Researcher: The target is a Trm112 family protein from a Xanthomonadales bacterium, and the binder is a nanobody of 125 residues.

The target sequence is: MDRRLLEILCCPATRVALRPVDREGLDRLNQQIRQGDVRRIDGAVQVDDLQEALITVDAQRIYRIDDGIPVLLADEGIAGSQFPEFR

The starting nanobody is: QVQLQESGGGLVQAGGSLRLSCAASGHGIRILAAGWFRQAPGKEREFVGAINWETGITSYADSVKDRFTISRDNAKNTVYLEMNNLKPEDTAVYYCAALILIYEGGIPRSTYFYWGQGTQVTVSS

Here is the predicted structure of the unmutated complex.
């Protein structure tokens, strides 16, 4: 999906603007996912590595991008409180 | 099934104006964002502009800024492209695209990205 379309998206729960998670942040996120330490807001454990991700500019919510398409479902987000380093 | 259908293309003189429409059809849909792209013969498809459906915030390519305006009509699930002061270099097939949230049984189920079929805009000098 075109980057400029991604830039106008907002969080489905809070309407806060989203930004891409950079490669270093994504690698750290995926390391914790592989350890089984990451939960979605709906309580499910995130099992698969993320290909790409968006994070709210306040770092409170993370949404995965699957095959270039953002999964903007509020309950399937990852709470940013698990990753204070993204602030 | 979701479909995007563009309309409003045609032939227009340089300096003229044209309004494109793109209607999304389907059951249980919510448009999250919509945009316009264009492709001239022998060139790659390029971004024209986009709109966030909820907030109405727009973004435009530099080449069309101040000449083109994107708007939407929530009741009709339709995005518009208003093109003013058209130039021969604006000649292209214009495509709409949208990120759409699909509901099933009143529950948000998935997000998908859709493309329209395209509409030809030709600007003569």
């Amino acid at each position: 999906m075109d980057r400029r379309l991604l830039e106008i998206l907002c969080c489905p729960a809070t309407r806060v603007a989203l930004r891409p998670v950079d490669r270093e942040g994504l690698d750290r996120l995926n390391q914790q996912i592989r350890q089984g330490d990451v939960r979605r807001i709906d309580g499910a454990v995130q099992v698969d590595d993320l290909q790409e991700a968006l994070i709210t500019v306040d770092a409170q919510r993370i949404y995965r991008i699957d095959d270039g398409i953002p999964v903007l479902l509020a309950d399937e987000g990852i709470a940013g409180s698990q990753f204070p380093e993204f602030r | 099934q979701v479909q995007l259908q563009e309309s409003g293309g045609g032939l227009v003189q340089a300096g003229g104006s044209l309004r494109l429409s793109c209607a999304a059809s389907g059951h249980g849909i919510r448009i999250l964002a919509a945009g316009w792209f264009r492709q001239a013969p022998g060139k790659e498809r390029e971004f024209v502009g986009a709109i966030n459906w909820e907030t109405g915030i727009t973004s435009y390519a530099d080449s069309v800024k101040d000449r083109f305006t994107i708007s939407r009509d929530n009741a009709k699930n339709t995005v518009y492209l208003e093109m003013n002061n058209l130039k021969p270099e604006d000649t292209a097939v214009y495509y709409c695209a949208a990120l759409i949230l699909i509901y099933e049984g009143g529950i948000p189920r998935s997000t998908y990205f859709y493309w329209g079929q395209g509409t030809q805009v030709t600007v003569s000098s």

Where does it sit on the target?

Modeller: The site combines the target's helical Arg4, Leu5 and Ile8 with its loop residues Met1, Asp2, Leu9, Cys10, Arg15 and Ile69 to Leu73. Every structure and outcome here is a computed prediction, with no measurement behind it. Numbering runs sequentially along each chain, without an antibody scheme.

At the start, the nanobody's framework residues Phe37 and Phe47 lie against the target's N-terminal region. Among its binding loops, CDR1 touches target Leu72, CDR2 meets Leu5, Ile8 and Arg15, and CDR3 spans Met1, Leu5, Leu9, Ile69 and Pro70.

Researcher: What happens with phenylalanine in place of Ile51, in CDR2?

Modeller: Predicted affinity falls sharply. Ile51 only grazes target Ile8, yet with phenylalanine the nanobody cannot be placed reliably. So faint a contact does not explain the loss, though the bulky ring may disturb the nanobody's own packing.

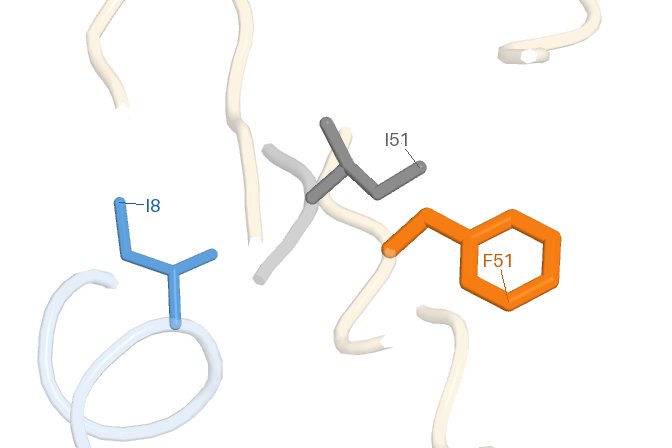
Phenylalanine in place of Ile51 near target Ile8, with the old side chain gray, the new one orange and target residues blue. Only one of the repeated predictions is pictured each time, with dashes for its possible hydrogen bonds; the description keeps to bonds found in a majority of the models.

Researcher: And serine in place of Leu101 with glycine in place of Ser110, both in CDR3?

Modeller: That candidate is predicted to bind far worse. Both original residues just brush target Leu73, and no dependable binding arrangement remains. The loop may become too flexible, but neither substitution can be blamed separately.

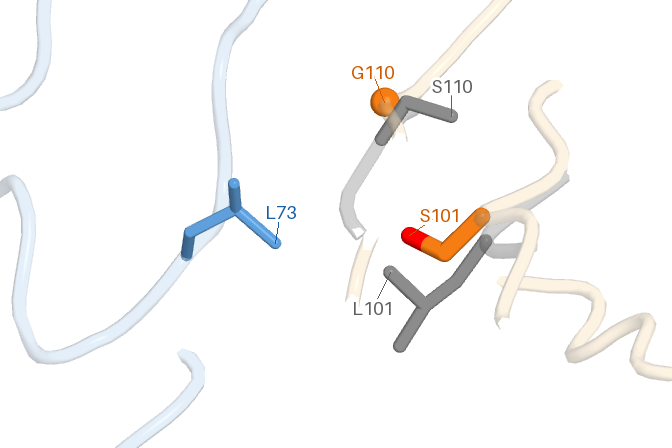
Serine in place of Leu101 and glycine in place of Ser110, overlaid on the earlier design's pose near target Leu73.

Researcher: What about phenylalanine in place of Leu32, in CDR1, with tyrosine in place of Ala50, in CDR2?

Modeller: Predicted binding is much worse. Leu32 rests against target Leu72, and Ala50 against target Leu5 and Ile8, while the candidate has no trustworthy placement. Both new side chains are larger, so either might crowd the interface.

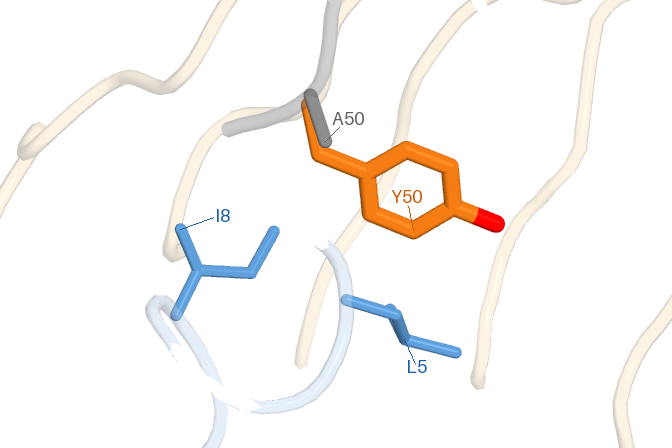
Tyrosine in place of Ala50, with target Leu5 and Ile8.

Researcher: How does glycine in place of Glu54, in CDR2, fare?

Modeller: Predicted affinity falls. Glu54 lies against target Arg15 and forms a salt bridge with it, whereas glycine hardly reaches it. Nanobody Phe47 also loses contact with target Asp2. The cost could come from lost packing, lost charge or a looser backbone. The starting design remains the parent sequence, on which each candidate is built and against which it is judged.

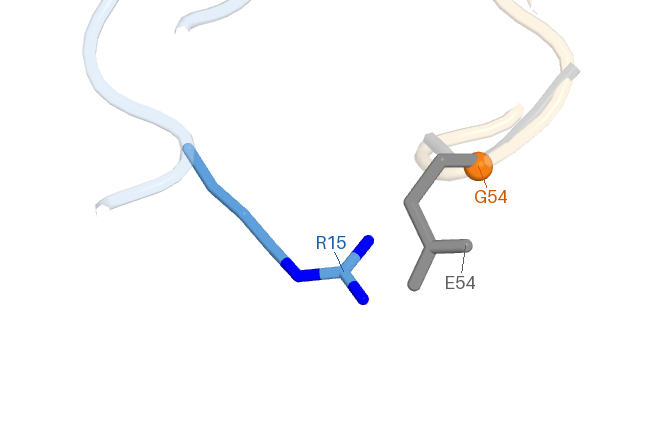
Glycine in place of Glu54, with target Arg15.

Researcher: What does valine in place of Ala33, in CDR1, do?

Modeller: It is predicted to bind better, and becomes the parent sequence. Alanine scarcely reaches target Leu5, Ile8 and Leu9, while valine nestles against them all. Filling this hydrophobic patch probably outweighs the contacts lost elsewhere, between nanobody Phe47 and target Asp2 and in the packing of nanobody Asn52 against target Ile8.

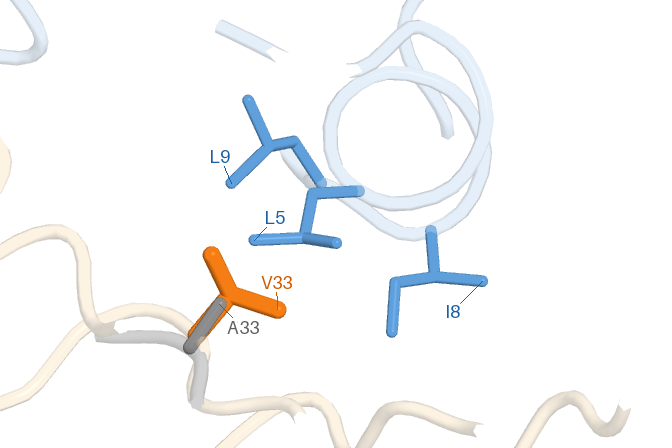
Valine in place of Ala33, with target Leu5, Ile8 and Leu9.

Researcher: And isoleucine in place of Leu99 with leucine in place of Ser110, in CDR3?

Modeller: Predicted affinity falls steeply, so neither is kept. Leu99 sits against target Met1, Leu9 and Pro70, while Ser110 only skims target Leu73. The candidate yields no reliable complex. Leu99 has more contact to lose, but this pair cannot separate the effects.

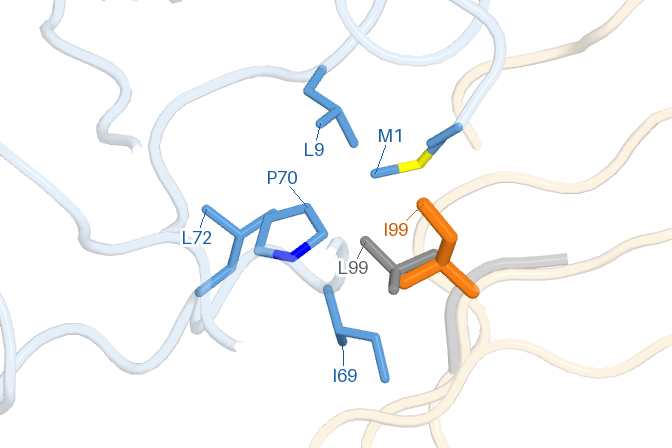
Isoleucine in place of Leu99, with target Met1, Leu9, Ile69, Pro70 and Leu72.

Researcher: What about aspartate in place of Glu54, in CDR2?

Modeller: Predicted affinity rises, and Asp54 joins the parent sequence. The shorter side chain still lies against target Arg15 but loses the salt bridge, so that bridge appears dispensable. Given the glycine result, a short acidic side chain may suit this spot, although the contacts do not explain the gain.

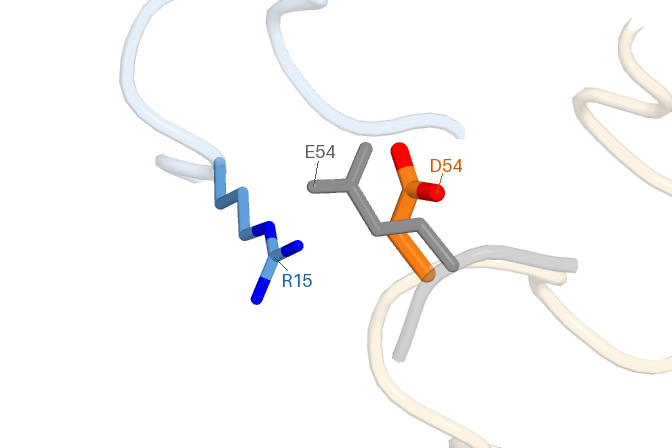
Aspartate in place of Glu54, with target Arg15.

Researcher: How about serine in place of Thr111, in CDR3?

Modeller: Predicted binding is about the same, and threonine stays. Both residues hydrogen-bond to the backbone of target Pro70, while packing shifts from target Leu72 to Val71. The shared hydrogen bond seems to matter more than threonine's methyl group.

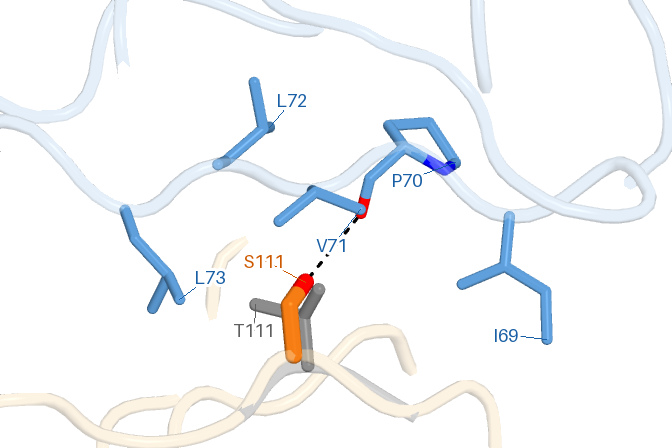
Serine in place of Thr111, with target Ile69 to Leu73.

Researcher: And glutamine in place of Ser59, in CDR2?

Modeller: Predicted affinity holds level, so Ser59 stays. Serine lightly touches target Ile8, and the longer glutamine forms a hydrogen bond to target Glu7. That bond may gain little because both partners could otherwise bond to water.

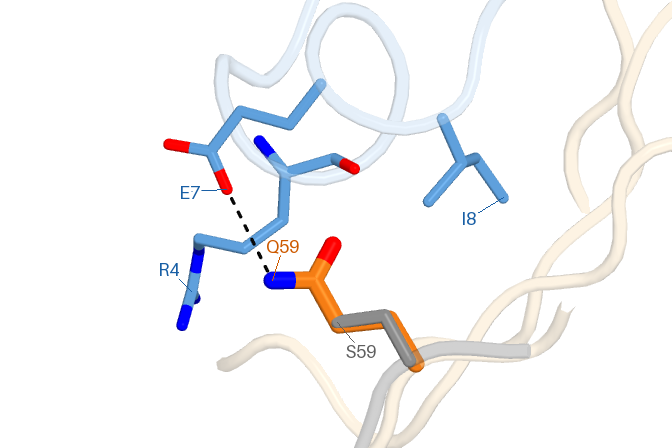
Glutamine in place of Ser59, with target Arg4, Glu7 and Ile8.

Researcher: What comes of leucine in place of Ile51, in CDR2, with glutamine in place of Tyr112, in CDR3?

Modeller: This candidate is predicted to bind better, and both substitutions enter the parent sequence. Before and after, position 51 only grazes target Ile8, and position 112 target Ile69. Elsewhere, nanobody Thr111 gains a hydrogen bond to the backbone of target Leu72, while nanobody Ala50 loses its packing against target Leu5. A subtle reseating of CDR3 could explain the gain, but neither substitution earns the credit alone.

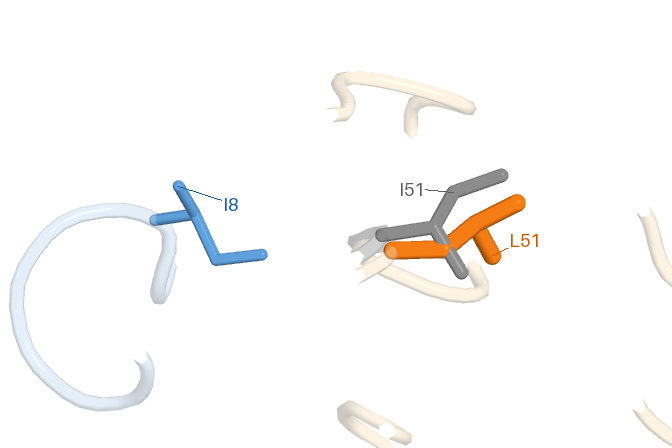
Leucine in place of Ile51, with target Ile8.

Researcher: What about tyrosine in place of Ile57, in CDR2?

Modeller: There is little change in predicted affinity, and Ile57 is retained. Tyrosine settles against target Ile8, which isoleucine hardly reaches. Extra contact may add little where nanobody Val33 already engages that residue.

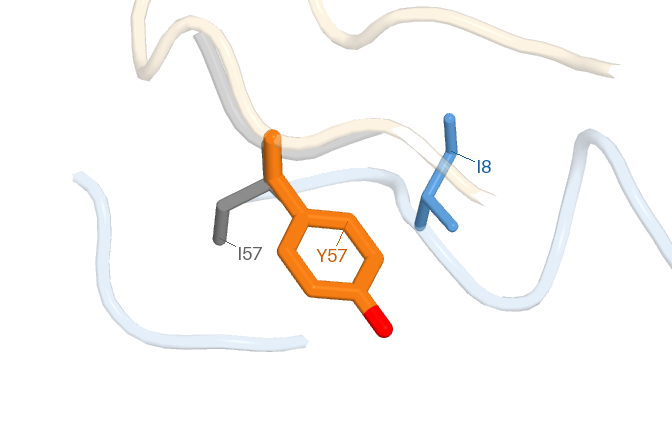
Tyrosine in place of Ile57, with target Ile8.

Researcher: And proline in place of Thr111, in CDR3?

Modeller: It is predicted to bind far worse. Threonine hydrogen-bonds to the backbone of target Pro70 and Leu72 and rests against Leu72. Proline has neither a hydroxyl nor a backbone NH to donate, and merely skims target Ile69 to Leu72. Although nanobody Pro108 gains contact with target Leu73, Val33 loses target Leu5 and Leu99 loses target Met1 and Leu9. This suggests that the hydrogen bonding helps seat the wider interface.

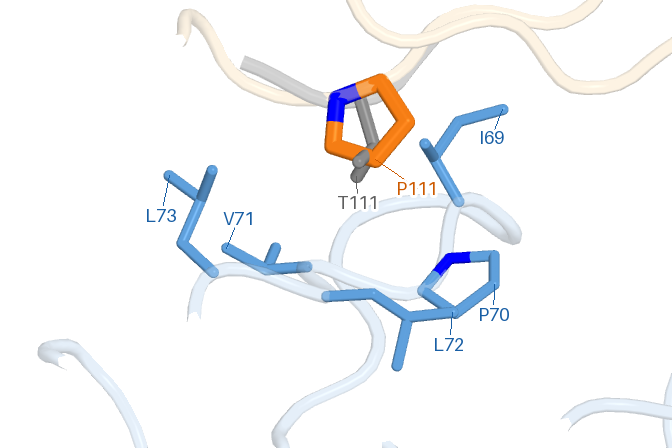
Proline in place of Thr111, with target Ile69 to Leu73.

Researcher: How does serine in place of Val33, in CDR1, fare?

Modeller: Predicted affinity falls a long way, so valine stays. Serine keeps the contact with target Ile8 but gives up Leu5 and Leu9. A small polar group is probably a poor match for these hydrocarbon side chains, which fits valine's advantage over the smaller alanine too.

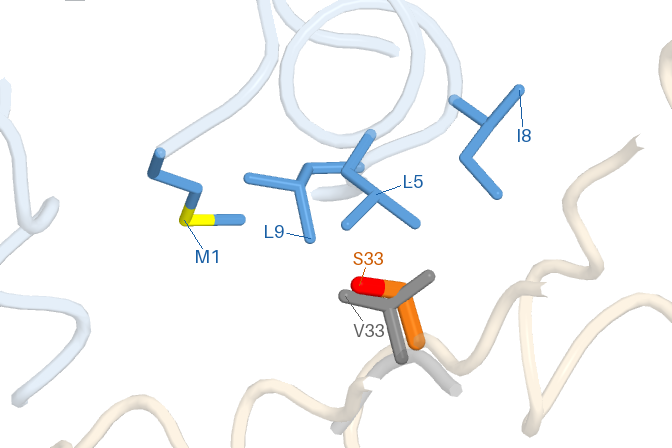
Serine in place of Val33, with target Met1, Leu5, Ile8 and Leu9.

Researcher: What does lysine in place of Thr55, in CDR2, do?

Modeller: Predicted binding is essentially unchanged, and lysine is not adopted. Threonine contacts target Cys10. Lysine keeps that contact, reaches target Arg15 and hydrogen-bonds to its backbone. Bringing a positive charge near arginine may offset those additions.

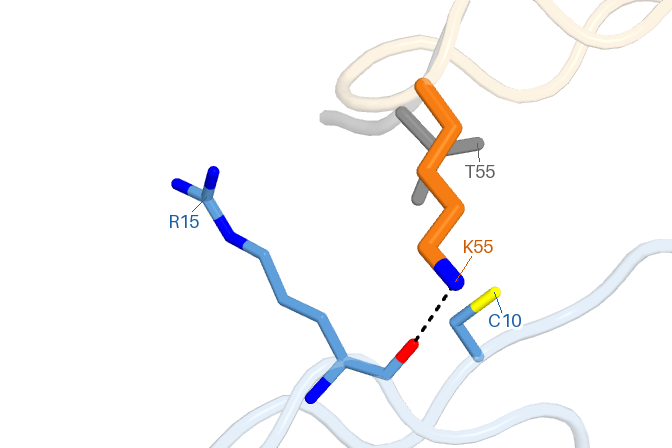
Lysine in place of Thr55, with target Cys10 and Arg15.

Researcher: And isoleucine in place of Thr55, with asparagine in place of Ser110 in CDR3?

Modeller: Predicted affinity stays about level, leaving the parent sequence as it is. Position 55 trades contact with target Cys10 for Arg15, and position 110 still just brushes target Leu73. Both positions seem to allow some variation, though opposing effects could be cancelling.

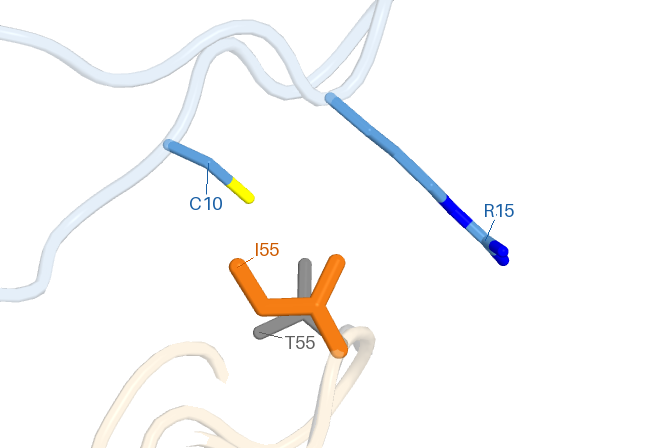
Isoleucine in place of Thr55, with target Cys10 and Arg15.

Researcher: What about isoleucine in place of Leu99, in CDR3, on its own?

Modeller: The candidate is predicted to bind much worse. Isoleucine keeps contact with target Met1 and Leu9 but loses Pro70. It is as large as leucine but branches closer to the backbone, so shape is the likely cause. This substitution may also account for the loss in the earlier pair that included it.

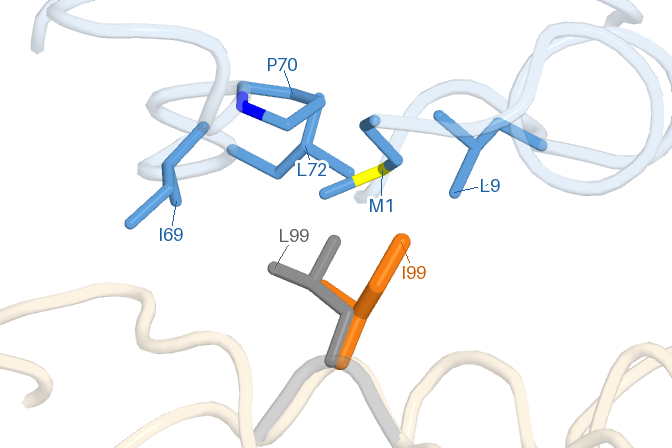
Isoleucine in place of Leu99, with target Met1, Leu9, Ile69, Pro70 and Leu72.

Researcher: How about aspartate in place of Leu51, in CDR2?

Modeller: Predicted affinity hardly moves, and leucine stays. Either residue only grazes target Ile8. Nanobody Asn52 regains packing against Ile8, and Asp54 gains a backbone hydrogen bond with target Arg15, while Val33 loses target Leu5. These shifts may balance. Since even a charge is tolerated here, phenylalanine's problem is more plausibly its bulk.

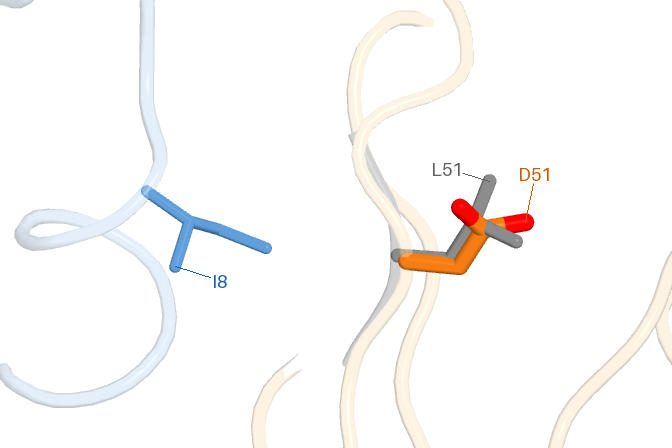
Aspartate in place of Leu51, with target Ile8.

Researcher: And arginine in place of Gly35, in CDR1, with phenylalanine in place of Ser110, in CDR3?

Modeller: Predicted affinity falls heavily, and neither is kept. Gly35 makes only faint contact with target Leu5, as does Ser110 with target Leu73, and the candidate finds no convincing position. Arginine may force bulk and charge against the hydrophobic helix face, but the phenylalanine could contribute too.

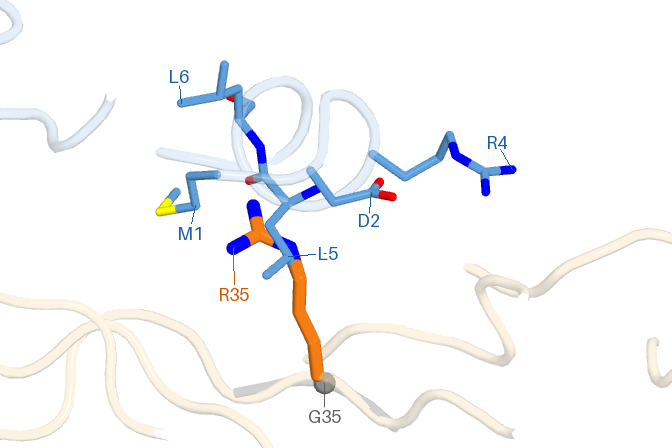
Arginine in place of Gly35, overlaid on the earlier design's pose with target Met1, Asp2, Arg4, Leu5 and Leu6.

Researcher: Which design comes out best overall?

Modeller: It carries valine in place of Ala33, leucine in place of Ile51, aspartate in place of Glu54 and glutamine in place of Tyr112. It is predicted to bind far better than the start, with a confidently modelled interface.

Its sequence is: QVQLQESGGGLVQAGGSLRLSCAASGHGIRILVAGWFRQAPGKEREFVGALNWDTGITSYADSVKDRFTISRDNAKNTVYLEMNNLKPEDTAVYYCAALILIYEGGIPRSTQFYWGQGTQVTVSS

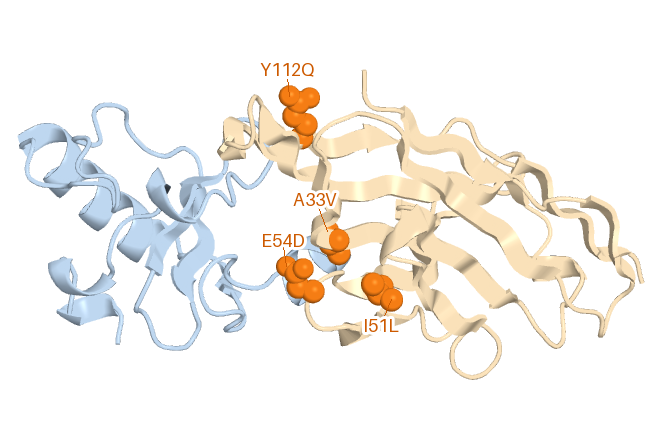
The whole final complex, with the target pale blue, the nanobody pale orange and side chains that differ from the start as orange spheres.

Researcher: So what does this target want from a binder?

Modeller: The predictions favor closely fitted hydrophobic side chains: valine at 33 against target Leu5, Ile8 and Leu9, and leucine at 99 against target Met1, Leu9 and Pro70. At 111 they favor threonine or serine, which can hydrogen-bond to the target's backbone. At 54 they prefer aspartate, although its contact with target Arg15 is not prominent in the final complex.

Around these, nanobody Leu32, Phe37, Phe47, Thr55 and Phe113 supply packing, and Asn52 bonds to the backbone of target Ile8, though most of their individual contributions are untested. Nanobody Arg30 lies near target Arg15, a possible repulsion that is also untested.

The predictions disfavor serine at 33, isoleucine at 99, proline at 111, glycine at 54 and phenylalanine at 51. They also disfavor enlarging 32 with 50 or 35 with 110, and shrinking 101 with 110, though that evidence comes only from pairs. Added contacts at 55, 57 and 59 bring no clear predicted gain, so the priority appears to be fitting the hydrophobic patch while preserving hydrogen bonds to the target's backbone.